Shaping a minibinder against a thioredoxin family protein

This site, on a thioredoxin family protein from Synergistota, asks a binder to satisfy two kinds of chemistry at once. Loops present tyrosine, cysteine and aliphatic side chains, while the neighbouring helices carry glutamates and arginines, which are costly to strip of water unless they find partners. All structures here are modelled, so read every effect on binding as a prediction rather than a measurement.

Target sequence: MNEREEAETVIDWTQGYSYEKYVAKGYGEEQDRQRRVDGRTIFSEAFLSAVRAVEKPVRLIAFAEVYCPDSVVAMPFVKKMAELNDRIHLAILPREHHVEELEAATGVARIPTFLFLDEEGVVRGKYVELPEELRQRIRESDSEERSMVVLEYRRGKHNALIEKDLIACLASF

Starting binder, 64 residues: QDDFERMLEIFKRYLEEAGIPINREAVREAFKKLYESDEEFRRLVEKQYDDVKTVASSLWYYLN

Folding the sequences together gives this model.
Amino acid sequence: MNEREEAETVIDWTQGYSYEKYVAKGYGEEQDRQRRVDGRTIFSEAFLSAVRAVEKPVRLIAFAEVYCPDSVVAMPFVKKMAELNDRIHLAILPREHHVEELEAATGVARIPTFLFLDEEGVVRGKYVELPEELRQRIRESDSEERSMVVLEYRRGKHNALIEKDLIACLASF
Amino acid sequence: QDDFERMLEIFKRYLEEAGIPINREAVREAFKKLYESDEEFRRLVEKQYDDVKTVASSLWYYLN
Repeated sequence: MNEREEAETVIDWTQGYSYEKYVAKGYGEEQDRQRRVDGRTIFSEAFLSAVRAVEKPVRLIAFAEVYCPDSVVAMPFVKKMAELNDRIHLAILPREHHVEELEAATGVARIPTFLFLDEEGVVRGKYVELPEELRQRIRESDSEERSMVVLEYRRGKHNALIEKDLIACLASF
Repeated sequence: QDDFERMLEIFKRYLEEAGIPINREAVREAFKKLYESDEEFRRLVEKQYDDVKTVASSLWYYLN
């Protein structure tokens, strides 16, 4: 399979959920967790400025599940992008029934996954599961350190790394 | 063996030995029972999570 064919994979985002509908899919405690994380998430000025600066239309496809602890941490950022800039159009798809599309687009069926498409449907940026710098730290860690790094991430301690990677995705537009 | 892998192994074995089906509600109920009854499992959960109310949801992600 060549990379050009993967970049042309068709994803039907017209069936995507709004953020409100997405959260409503969770069990009560899952919804509560998402709302708590939403309420405590702080956005850097660098991130807000980068989002506001986007002038070209962006189709932002988020593959996520409310039950996924890593989706919970990252979803507030894509929600904020769409709220802040009307050129950024968010559509949220579940992982359920989209494993093959995720594998075609990124090589793995992991969530959360954010795909940034231009007007022609070409993927210009990808965010897969965790910030790249955090994935590197986890790979280099023993079991004890890995557990602590993941706990810190889920507490919002590495949100700057999420922002860094999302800003990089926007820089392609 | 990684603490996460050990925790998941204990939970999977519990489900198998108890004949508990892999669906969201059954996993949710199984977690509550095992968390209350197995000291090693509880210790591994508490080392890795601060919000026990949604741990079953996290385990579900890795089981399906």

The binder initially lays its fourth helix against target Y67 and P69, with salt bridges from other segments around it. Each mutant is made from the incumbent, the best design so far. Residues belong to the binder unless labelled as the target's.

1. E25->I, Y49->V and D50->E alter a glutamate that grazes target Y27, a tyrosine that grazes target L151 and R154, and an aspartate paired with target R155. The predicted consequence is greatly weakened binding, and the starting design stays. No reliable bound arrangement emerges, so contacts cannot tell us which mutation is responsible.

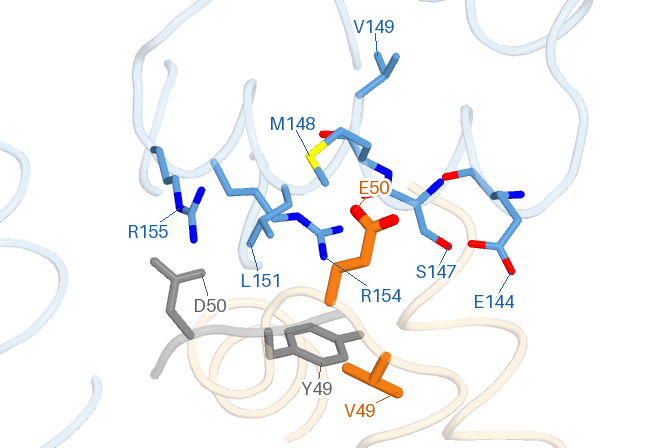
D50->E and Y49->V overlaid on the incumbent's pose near target L151, R154 and R155, with old side chains gray, new ones orange and target residues blue. Here and below, any dashes link polar atoms that lie close in one sampled model; only those that persist from model to model count as bonds in the text.

2. S58->A removes the hydroxyl from a helix 4 serine resting on target P69. Modelling suggests this renders the binder far less potent than the incumbent. Alanine still touches the proline, so the contacts leave the loss unexplained.

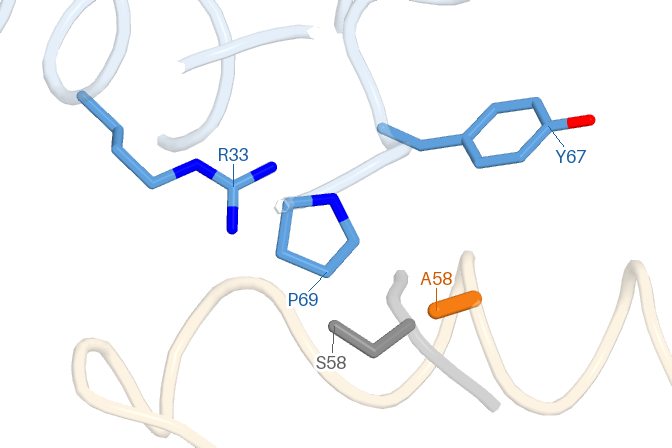
S58->A beside target R33, Y67 and P69.

3. D2->S neutralizes a loop aspartate that touches target S143 and pairs with target R146. The prediction is no real gain or loss, and D2 is retained. The serine hydrogen-bonds to target S147, perhaps compensating for the salt bridge, while Y61 replaces S58 against target P69.

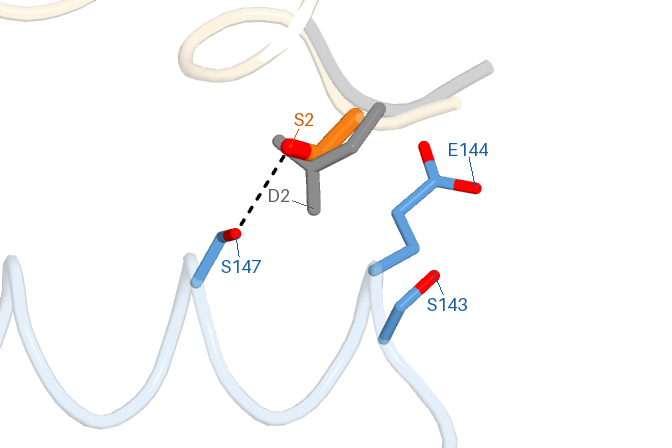
D2->S near target S143, E144 and S147, with the incumbent overlaid on the mutant's pose.

4. Y49->D, T54->D and S58->F replace the loosely engaged loop tyrosine, a helix 4 threonine that touches target E29 and hydrogen-bonds to target R33, and the serine on target P69. This mutant is expected to bind far less avidly than the incumbent. D49 pairs with target R155, D54 with target R33 and R36, and F58 meets target R33 and P69, but D2 and D50 lose their salt bridges. The new pairs may not repay their desolvation, or the ring may crowd the helix.

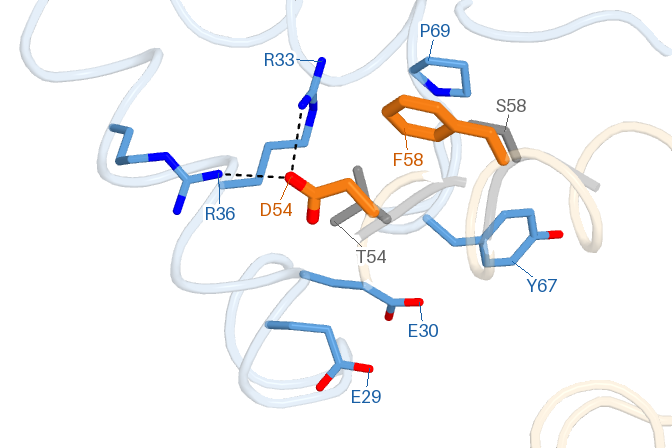
T54->D and S58->F among target E29, R33, R36 and P69.

5. Y49->F, K53->E and T54->F change the tyrosine near target L151, a helix 4 lysine skimming target E29, and the threonine bonded to target R33. The computed consequence is stronger binding, and all three pass into the new incumbent. The binder shifts, with F54 against target E30, R33, Y67, P69 and V72, F49 against target L151, and E53 still marginal. D2 and E5 gain hydrogen bonds to target S147 and S143 respectively, D2 gives up target R146, and D50 switches from target R155 to R33. Burial of F54 is the likeliest benefit, though it is not tested alone.

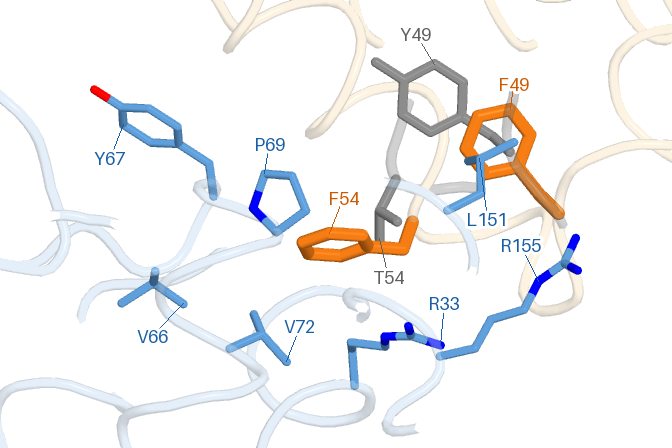
T54->F and Y49->F with target R33, Y67, P69, V72 and L151.

6. F4->E puts a charge in helix 1, where the phenylalanine only brushes target S147. In the model, this makes the binder less potent than the incumbent. E4 gains a salt bridge to target R146, but the newly acquired hydrogen bonds of D2 and E5 disappear. The ring may help to position this end of the binder.

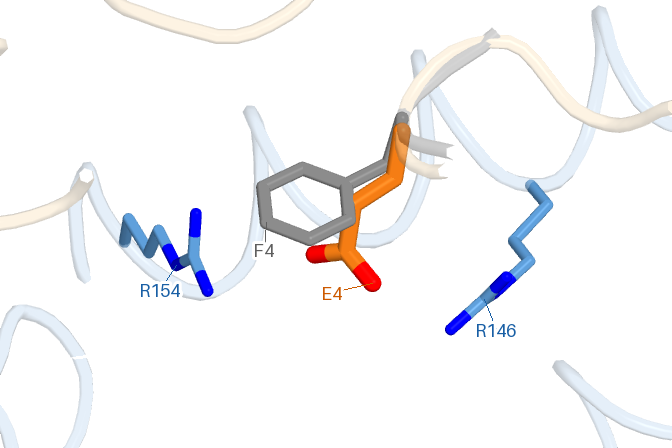
F4->E near target R146 and R154, with the incumbent overlaid on the mutant's pose.

7. Q48->N, E53->G and S57->G come together. Q48, in helix 3, touches target L151 and makes a backbone hydrogen bond to target R155; E53 skims target E29; S57 hydrogen-bonds to target E30 and lies against target Y67. This variant is dropped, with much worse predicted binding. The pose moves, N48 bonds to target S147, and the glycines make scant contact. Two glycines probably loosen helix 4, besides removing the serine's hydrogen bond.

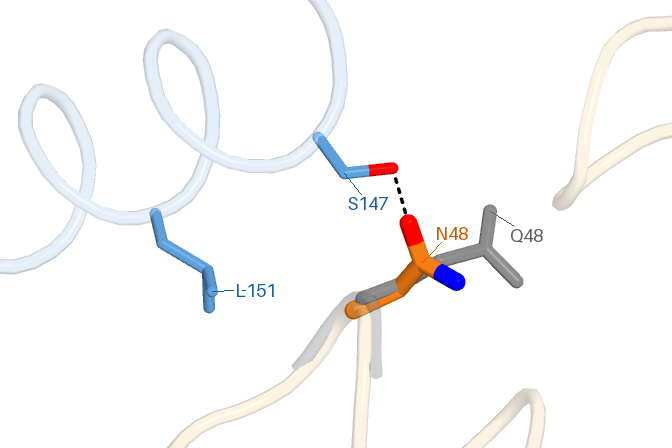
Q48->N near target S147 and L151, with the incumbent overlaid on the mutant's pose.

8. E25->G, D51->L and Y62->L remove, respectively, a hydrogen bond to target Y27, salt bridges to target R33 and R36, and a hydrogen bond to target R154. The mutant is predicted to bind far less avidly than the incumbent. It cannot be placed with confidence, plausibly because several polar anchors vanish together.

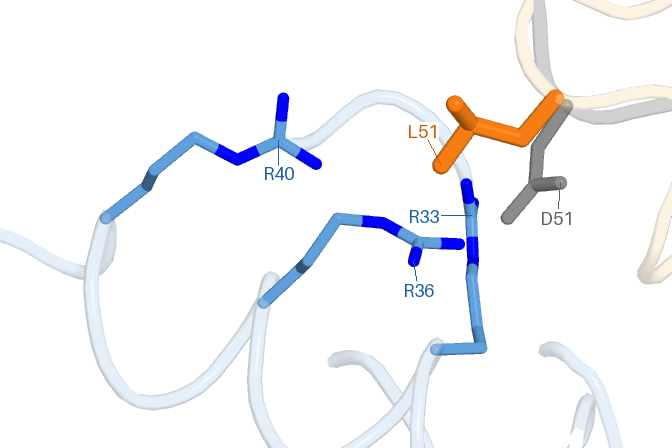
D51->L overlaid on the incumbent's pose near target R33, R36 and R40.

9. Q48->H, D51->T and E53->L replace the glutamine at target L151 and R155, the loop aspartate bridging target R33 and R36, and the glutamate near target E29. The modelled consequence is sharply weakened binding. There is no dependable pose to inspect, although losing the charge of D51 is again a reasonable suspect.

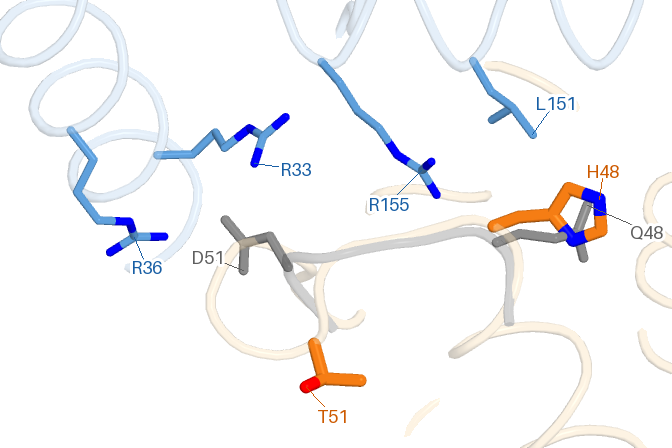
Q48->H and D51->T overlaid on the incumbent's pose near target R33, R36, L151 and R155.

10. E25->R, Q48->E and Y62->M change residues that hydrogen-bond to target Y27, R155 and R154, respectively. These mutations are predicted to leave the binder less potent than the incumbent. R25 and E48 merely graze target Y27 and L151, and M62 finds no lasting partner. The lost hydrogen bonds probably share the cost.

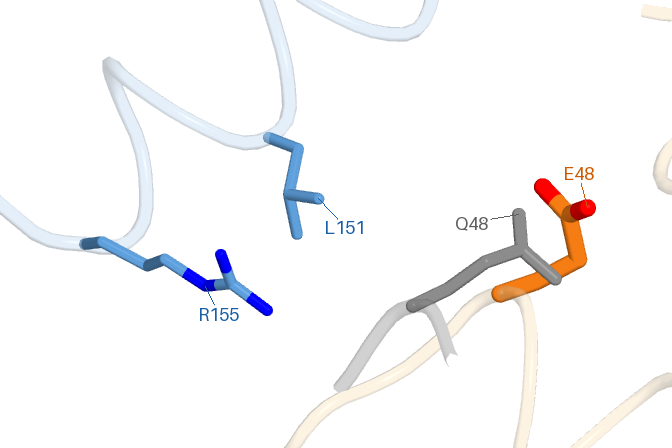
Q48->E beside target L151 and R155.

11. Q48->D, D50->I and Y61->P alter the glutamine at target L151 and R155, the aspartate paired with target R33, and the tyrosine covering target Y67, C68 and P69. The variant is discarded, as its computed binding is far worse. No convincing complex forms in the model. Proline both removes a broad ring and lacks the amide hydrogen that helix 4 would use, making it a likely contributor.

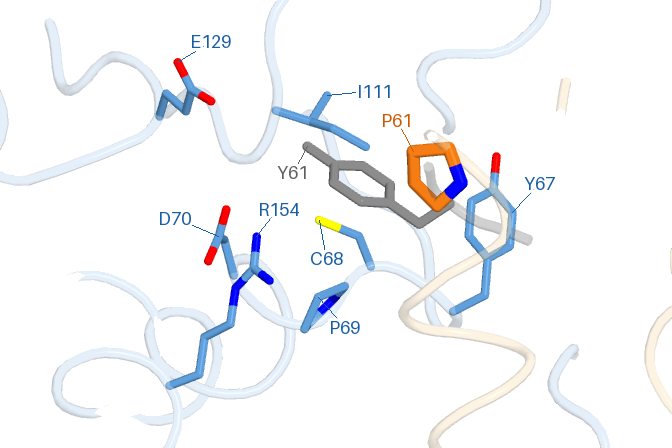
Y61->P overlaid on the incumbent's pose near target Y67, C68, P69 and I111.

12. E53->G, F54->T and Y62->R replace the glutamate near target E29, the ring reaching target Y67, P69 and V72, and the tyrosine bonded to target R154. We expect this mutant to bind much less avidly than the incumbent. T54 returns to target E29 and R33, leaving the nonpolar patch, and R62 has no stable contact. Lost burial, a more flexible helix and repulsion from target R154 could all contribute.

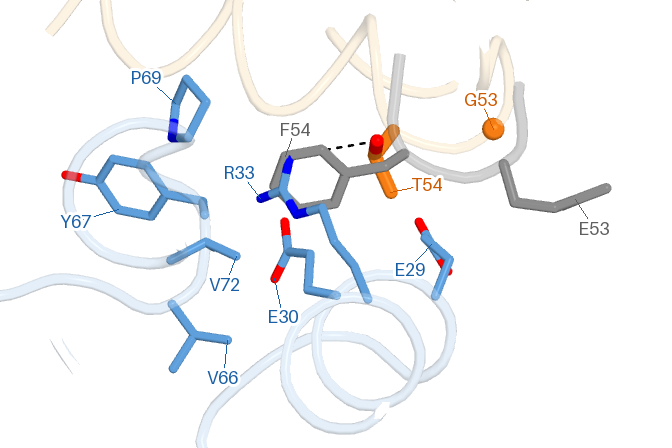
F54->T and E53->G among target E29, R33, Y67, P69 and V72.

13. D2->N, Q48->K and E53->Y change the aspartate hydrogen-bonded to target S143 and S147, the glutamine at target L151 and R155, and the glutamate skimming target E29. The predicted result is a large loss of binding. The binder's placement is uncertain, so contacts offer no explanation, though a more positive binder may suit this arginine-rich site poorly.

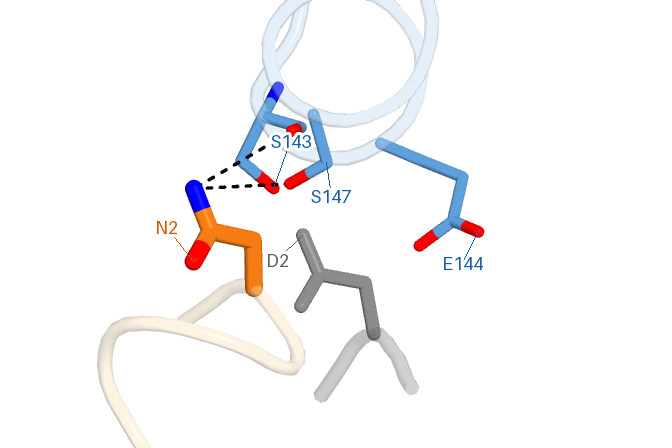
D2->N beside target S143, E144 and S147.

14. S58->I enlarges a serine that now only brushes target Y67 and P69. The model makes this binder more potent than the incumbent, and I58 is carried forward. Isoleucine settles against target P69, while E53 and Y62 gain packing against target E29 and R154, although D50 loses its salt bridge. A medium-sized nonpolar side chain seems to fill space that alanine cannot and that phenylalanine may overfill, though those were tried on the starting design.

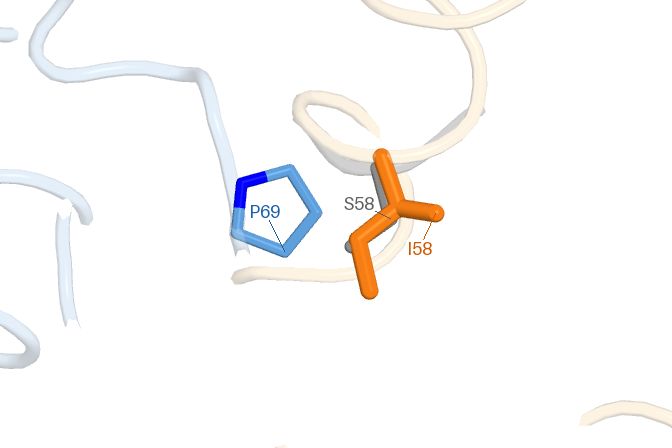
S58->I beside target P69.

15. I58->W, W60->F and Y62->W change helix 4 residues lying against target P69, Y67 and R154, respectively. This variant is rejected, with far poorer predicted binding. W58 reaches target P69, L151 and R154, and F60 keeps target Y67, but W62 holds no steady contact. The indole at 58 may intrude where Y62 met the arginine, so touching more residues need not mean a better fit.

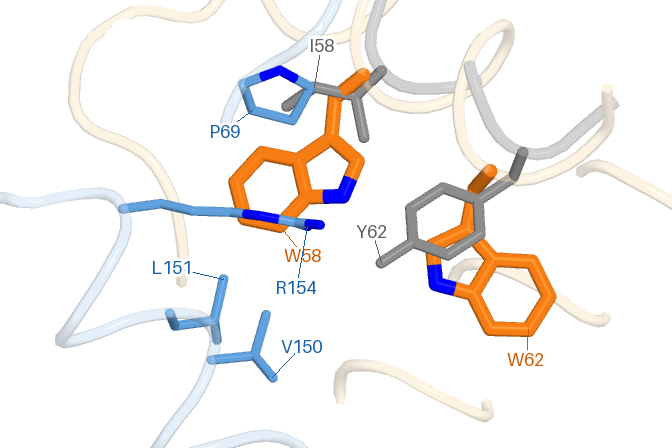
I58->W and Y62->W with target P69, V150, L151 and R154.

16. F49->I, F54->I and Y62->T put beta-branched residues in place of rings that contact target L151, the patch around target P69, and target R154. By prediction, the mutant should bind far less avidly than the incumbent. I49 keeps target L151, but I54 reaches only target E29, E30 and R33, and T62 disengages. Hydrophobicity alone may be insufficient at 54 without a ring's reach, although the accompanying mutations cloud that inference.

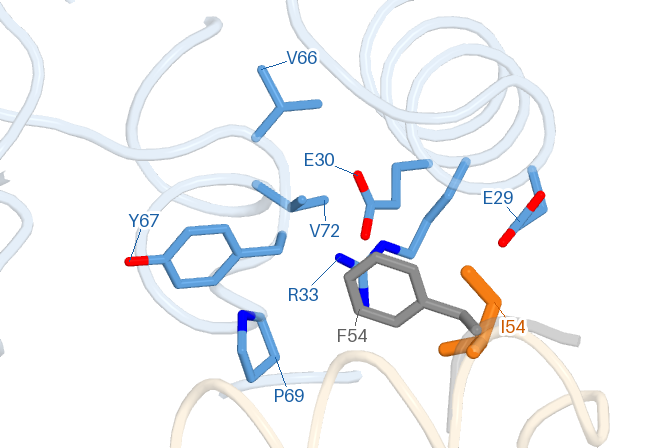
F54->I among target E29, E30, R33, Y67, P69 and V72.

The best design is mutant 14, carrying Y49->F, K53->E, T54->F and S58->I. It is predicted to bind far better than the start, with a confidently modelled interface.

Final sequence: QDDFERMLEIFKRYLEEAGIPINREAVREAFKKLYESDEEFRRLVEKQFDDVEFVASILWYYLN

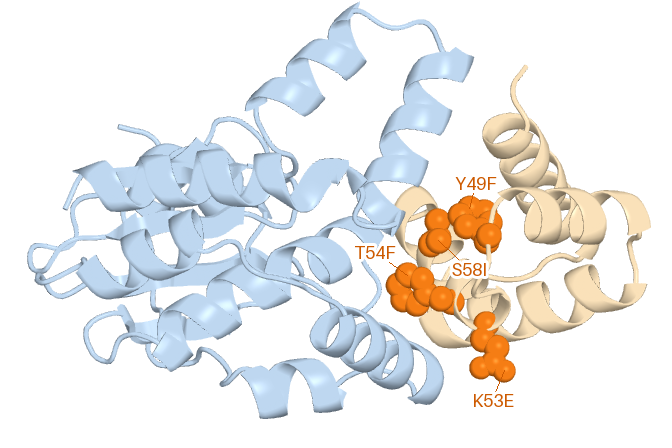
The final complex, with the target pale blue, the binder pale orange and side chains that differ from the start as orange spheres.

The predictions favor a helix that covers target Y67, P69 and V72 with well-fitted nonpolar side chains: phenylalanine at 54, isoleucine at 58, and the rings of W60 and Y61, with F49 reaching target L151 from the preceding loop. Only the benefit of I58 is isolated by a single mutation; the case for F54 rests on its contacts and on combined mutations.

Around that core, the favored designs keep polar partners for the target's charges: D51 for target R33 and R36, S57 for target E30, Y62 for target R154, and the backbone of Q48 for target R155. R24 and R28 pair with target E30 and E29, but are never varied. Position 2 tolerates serine in the starting design, whereas position 4 prefers phenylalanine to glutamate. The models argue, mostly through combined mutations, against glycine or proline in helix 4, alanine or large aromatics at 58, and trading away established polar anchors. An added salt bridge is no assurance of better predicted binding.